# Tuning a minibinder against a peptidase C39-like protein

The target was a peptidase C39-like domain-containing protein from Brevibacillus.

Target sequence: MARKTFSRNLRVEYFGQGDSPWGSRKTSCKDTMRSEGCIITSVAMIFKKYGDSVDPGILLDDMQPKDCPFDWWVAASVYNHTYEGKTSGTFKQLRDEIFDLVYDQRIPIMLRVPNHTVVAVGFQGTLSVDEDGNPNYNEITPSMILVNDPGKASNKTLQDVIDQRGDFEYYNYYTE

Starting binder: QAATDAAFRRLEAEARASGSDPRFFRFLRFRYRSGKRQREQSDDDPRNRRNAEAKLEQVRRTVERLPPDQQRILEHLF

Every structure here was modeled, so each effect on binding is a prediction rather than a measurement.

(1) The first mutant was R31→N + R47→F. On the binder's second helix, R31 had a salt bridge to target E84 and a hydrogen bond to Y173; on its third, R47 paired with target D71 and leaned on W73. This binder was predicted to bind about as strongly as the starting design, which remained the running best. N31 made no lasting contact and F47 kept only target W73, suggesting that neither salt bridge was essential.

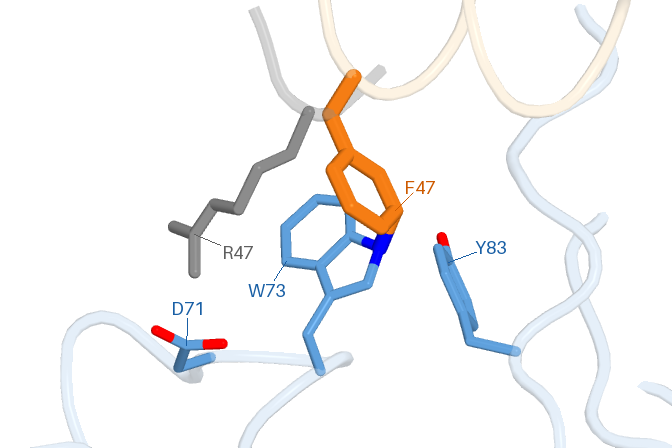
R47→F near target D71, W73 and Y83, with the old side chain in gray, the new one in orange and target residues in blue. These views use one predicted model apiece and draw its polar contacts as dashes; the text counts only contacts that most of the models share.

(2) N51→V replaced a third-helix asparagine that hydrogen-bonded to target W73 and the backbone of Y83. The substitution improved the predicted affinity, and this mutant became the running best. Valine rested against target W73 and E84. A small nonpolar group probably suited the tryptophan ring better than an amide, which has to shed water to form its hydrogen bonds.

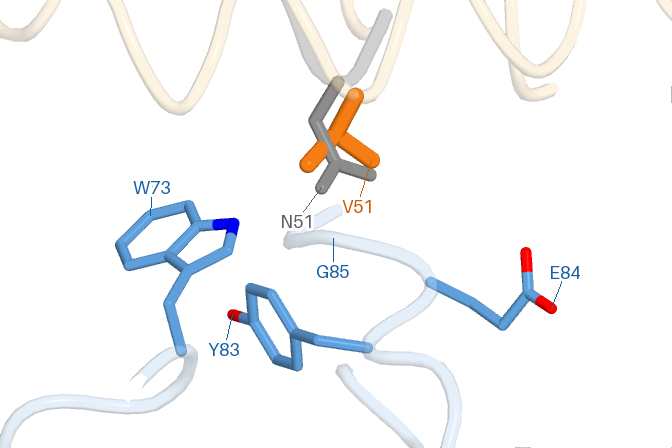
N51→V beside target W73, Y83, E84 and G85.

(3) R26→F + S34→R changed the second helix, where R26 reached target D104 and N134, and S34 hydrogen-bonded to target T87. For this mutant, the computed strength of binding shrank, and it was dropped. F26 only grazed the surface. R34 gained target D100, L101 and Y173, while binder R31 lost its salt bridge. The larger residue at 34 may have disturbed its neighbors, though either substitution could have been responsible.

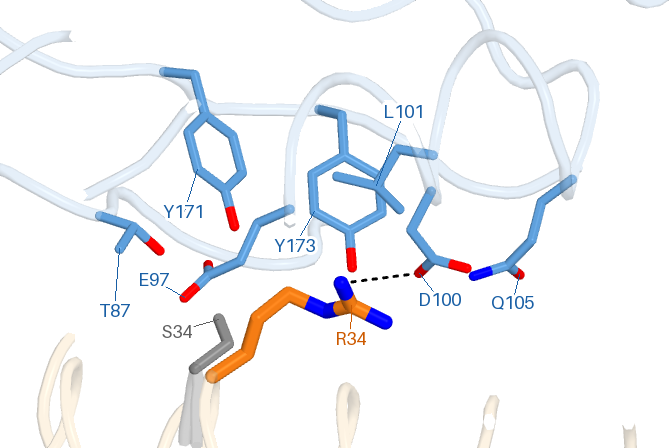
S34→R among target residues including T87, D100, L101 and Y173.

(4) In A13→R + N48→Q, the first-helix alanine had no stable contact, and the third-helix asparagine lay against target W73. This binder was predicted to bind more strongly than the running best and took its place. R13 brushed target D132, while Q48 kept target W73 and added a hydrogen bond to the backbone of K86. Glutamine's extra reach may have helped, as may a positive charge near an aspartate; the two were not tested separately.

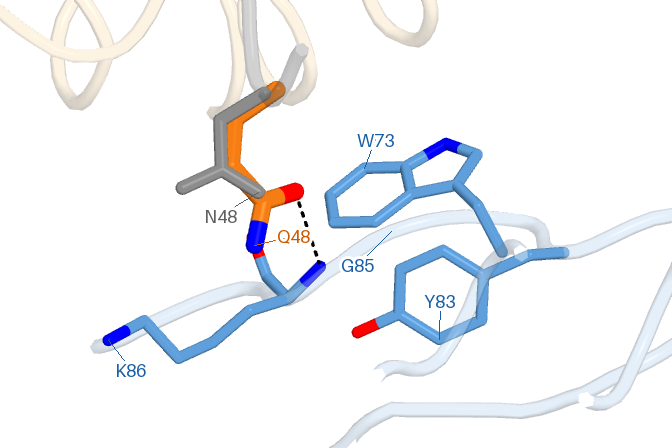
N48→Q with target W73, Y83, G85 and K86.

(5) R16→K + R26→A replaced arginines that formed salt bridges with target D132 and D104, respectively. The pair left the modeled affinity roughly conserved and was not carried forward. K16 hardly reached target D132, and A26 had no persistent partner. These salt bridges may have added little because water competes well for charged groups.

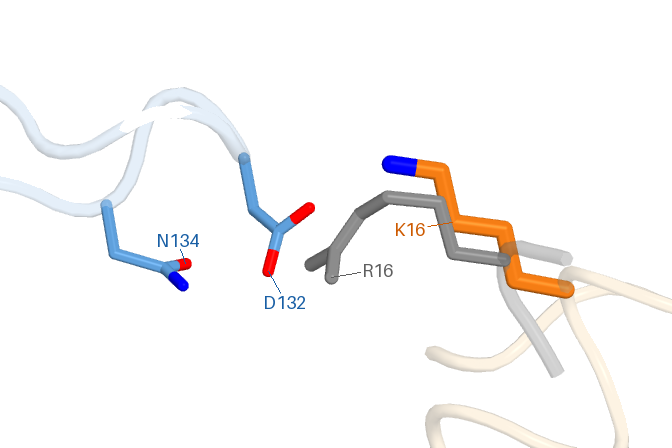
R16→K near target D132 and N134.

(6) S34→F + Q38→E altered residues facing a target strand. Binder S34 made only glancing contacts, but Q38 lay across target G85 and K86 and hydrogen-bonded to T87 and the E84 backbone. Predicted binding strength fell sharply, and the mutant was discarded. F34 settled against target G85 and T87, E38 kept only faint contact, and binder R37 slipped off target T87 and L94. Glutamate cannot donate a hydrogen bond to a backbone carbonyl and may have been repelled by this acidic surface, although crowding by the new ring could also have contributed.

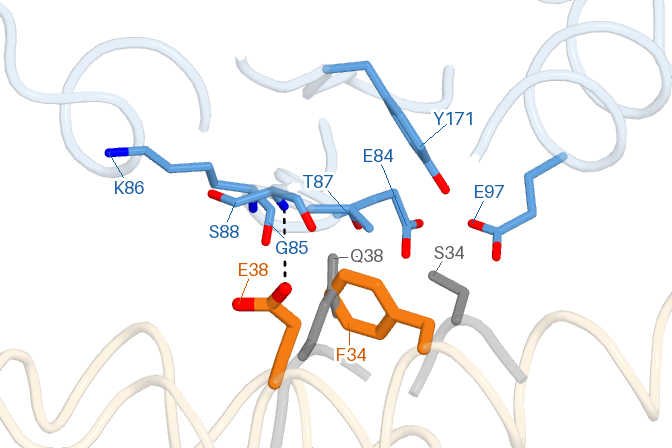
Q38→E and S34→F along target residues E84 to S88.

(7) Next came Q41→V + R47→F. On the second helix, Q41 sat against target S88 and hydrogen-bonded to its backbone, while binder R47 held target D71 and W73. This binder was predicted to bind far more weakly than the running best and was set aside. It could not be placed reliably on the target, so there were no new contacts to read. Since R47→F had been tolerated in mutant 1, suspicion fell on the loss of Q41.

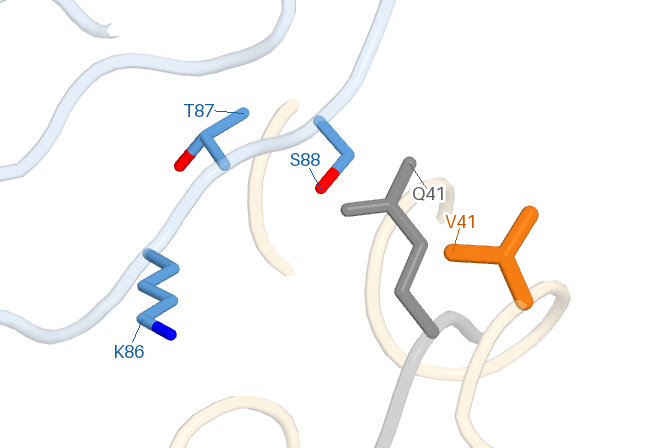
Q41→V with target K86, T87 and S88.

(8) K55→R exchanged a third-helix lysine that lay along target E84 and hydrogen-bonded to its backbone and to Y173. The substitution gave an essentially unchanged computed affinity, so lysine stayed. Arginine kept those hydrogen bonds and added a salt bridge with target E84, but binder R37 lost its own with target E97. The gain and loss may have canceled.

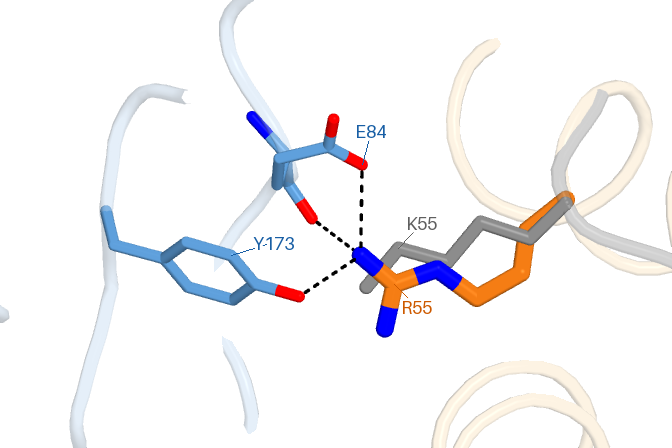
K55→R beside target E84 and Y173.

(9) V51→P removed the valine nestled against target W73 and E84. For this mutant, modeled binding weakened, and valine was retained. Proline touched target E84 and G85 but not W73, and binder Q48 lost its bond to the target's K86 backbone. Leaving the tryptophan probably hurt, as might proline's tendency to distort a helix.

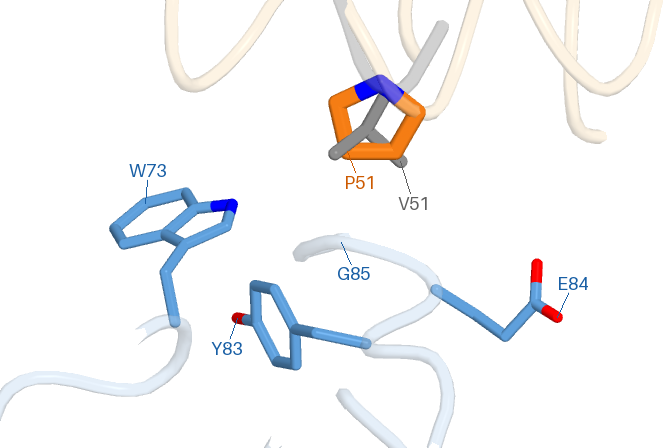
V51→P near target W73, Y83, E84 and G85.

(10) R47→K shortened the side chain that paired with target D71 and rested on W73. This binder was expected to bind about as strongly as the running best, which stayed in place. Lysine gave up the salt bridge but remained against the tryptophan. As in mutant 1, contact with the ring appeared to be enough at this position.

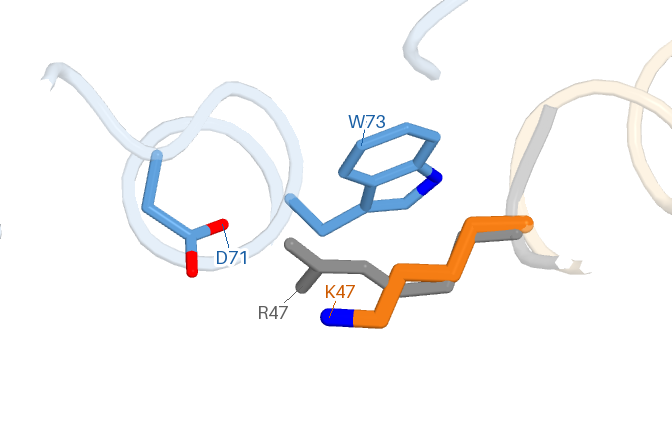
R47→K with target D71 and W73.

(11) In R16→Q + R37→Y, the first arginine had paired with target D132. The second, on the middle helix, stretched over target T87 and L94 and paired with E97. Together the substitutions left predicted affinity about the same, and neither was kept. The salt bridges disappeared, but Q16 still touched target D132 and Y37 still covered target T87 and L94. Size therefore seemed to matter more than charge at position 37.

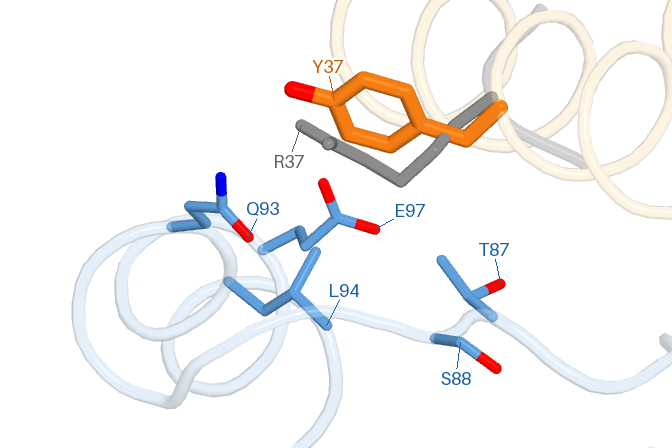
R37→Y among target T87, S88, Q93, L94 and E97.

(12) F27→R + V51→N replaced a second-helix phenylalanine lying against target D104 and Q105, along with the valine beside target W73 and E84. The computed strength of binding declined, and the running best stood. R27 kept only target Q105, N51 recovered its original hydrogen bonds, and binder R16 let go of target D132. Undoing the gain from mutant 2 could explain the decline, leaving the effect of R27 uncertain.

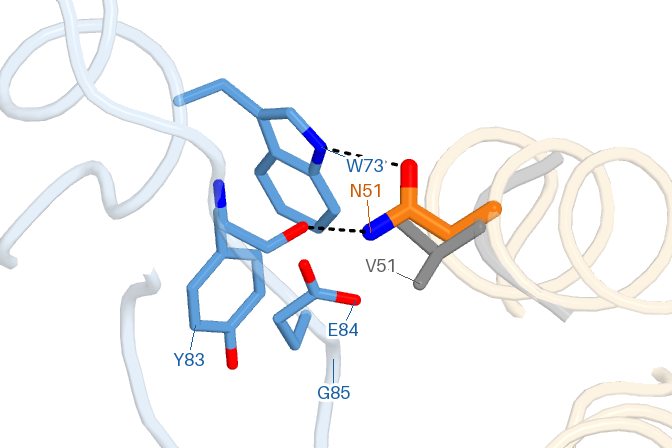
V51→N beside target W73, Y83, E84 and G85.

(13) F27→I + R31→Q changed the same phenylalanine next to target D104 and Q105, plus the arginine paired with target E84. This binder was predicted to bind more strongly and became the running best. I27 touched target Q105, and Q31 merely skimmed target Y173. Nearby, binder R23 found the target's D104 backbone, and binder F30 traded target D96 and Y137 for L101. That nonpolar pairing may have helped, but the contacts did not clearly explain the gain or single out either substitution.

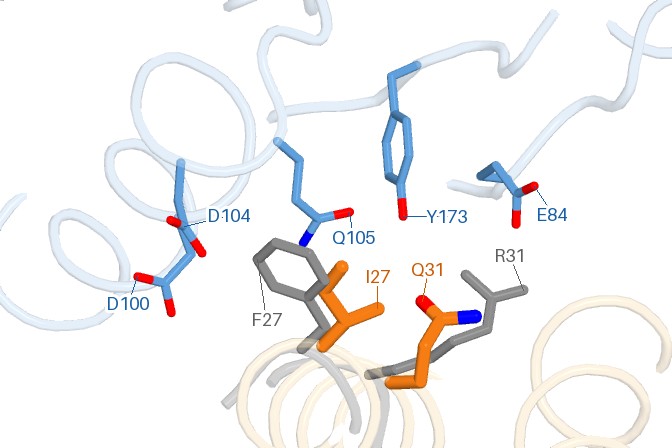
F27→I and R31→Q with target E84, D100, D104, Q105 and Y173.

(14) R37→V shortened the residue that covered target T87 and L94 and formed a salt bridge with E97. The substitution compromised the modeled affinity and was not adopted. Valine scarcely reached target T87 and lost L94 altogether. Tyrosine had given up the same salt bridge without evident cost in mutant 11, so insufficient reach was the likelier problem.

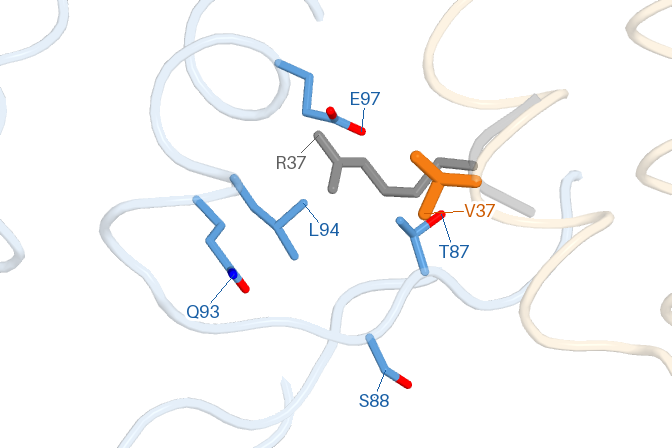
R37→V near target T87, S88, Q93, L94 and E97.

(15) F30→Y + Q41→R altered the ring resting on target E97 and L101 and the glutamine bonded to the target's S88 backbone. For this mutant, predicted binding strength dropped steeply, and it went no further. Y30 left target L101 and hydrogen-bonded to D96. R41 stayed against target S88 without the backbone bond, and binder R37 lost target L94 and E97. Losing Q41 was again a plausible cause, though the tyrosine could have shared the blame.

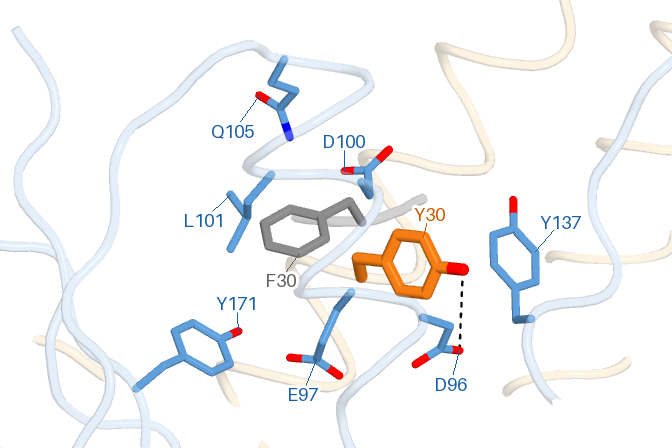
F30→Y among target residues including D96, E97, D100 and L101.

(16) R23→L + I27→R replaced a second-helix arginine bonded to the target's D104 backbone and the isoleucine against target Q105. This binder was computed to bind more weakly than the running best and was passed over. L23 lost the hydrogen bond, R27 stayed by target Q105, and binder F30 came away from target L101. Both mutants carrying R27 had fared worse, hinting at a poor fit, but each included another plausible culprit.

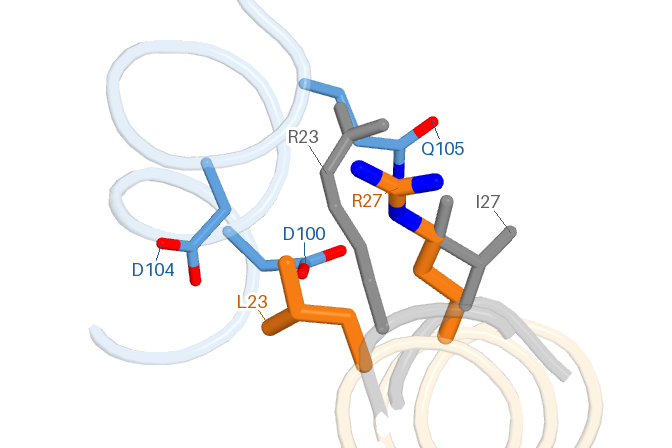
I27→R and R23→L beside target D100, D104 and Q105.

(17) Q41→A + R47→M replaced the glutamine holding the target's S88 backbone and the arginine at target D71 and W73. The pair severely reduced the predicted affinity and was rejected. A41 had no lasting contact, whereas M47 still lay against target W73, as the tolerated phenylalanine and lysine had. That pattern pointed once more to the missing Q41 hydrogen bond.

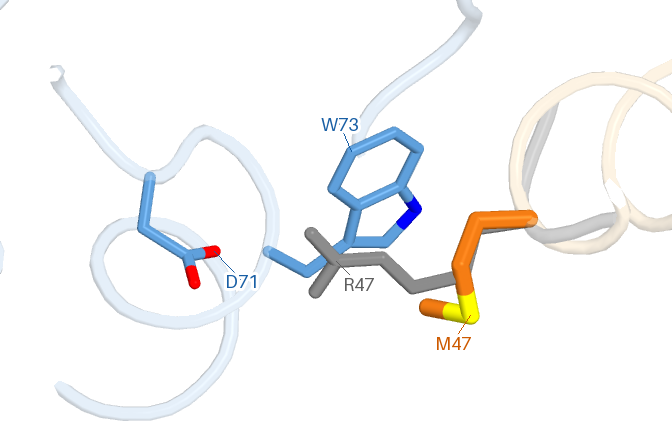
R47→M with target D71 and W73.

The best design overall was mutant 13, which carried A13→R + F27→I + R31→Q + N48→Q + N51→V. It was predicted to bind far better than the starting design, and its interface was modeled with confidence.

Final binder: QAATDAAFRRLEREARASGSDPRFFRILRFQYRSGKRQREQSDDDPRQRRVAEAKLEQVRRTVERLPPDQQRILEHLF

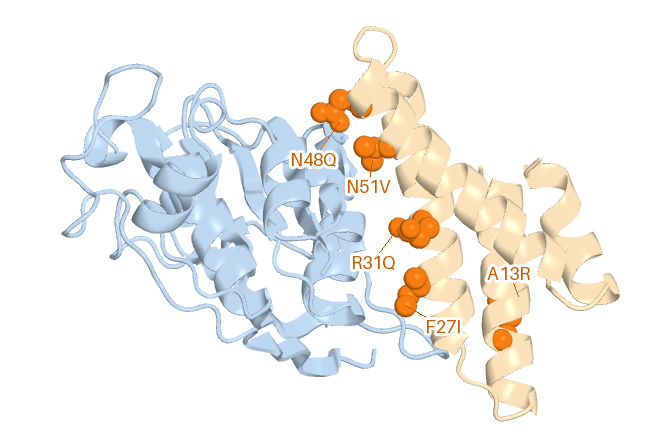
The final complex, with the target in pale blue, the binder in pale orange and side chains that differ from the start as orange spheres.

The predictions favored a binder that hydrogen-bonded to the backbone of the target strand running through E84 to S88. Binder glutamines at 38, 41 and 48 did this, supported by lysine or arginine at 55. Beside target W73, the preferred binder residue at 51 was a small nonpolar valine, while 47 accepted several side chains large enough to reach the ring. Binder position 37 appeared to need enough length to cover target T87 and L94. The best design also placed isoleucine at 27 and phenylalanine at 30 against a target helix, though neither was tested alone.

Despite the target's many acidic residues, salt bridges from binder positions 16, 26, 31, 37 and 47 looked dispensable. The predictions argued against proline or asparagine at 51, a short side chain at 37 and, less certainly, bulk at 34 or arginine at 27. Above all, they favored leaving binder Q38 and Q41 in place: although these were only ever changed alongside another residue, every large predicted loss involved replacing one of them.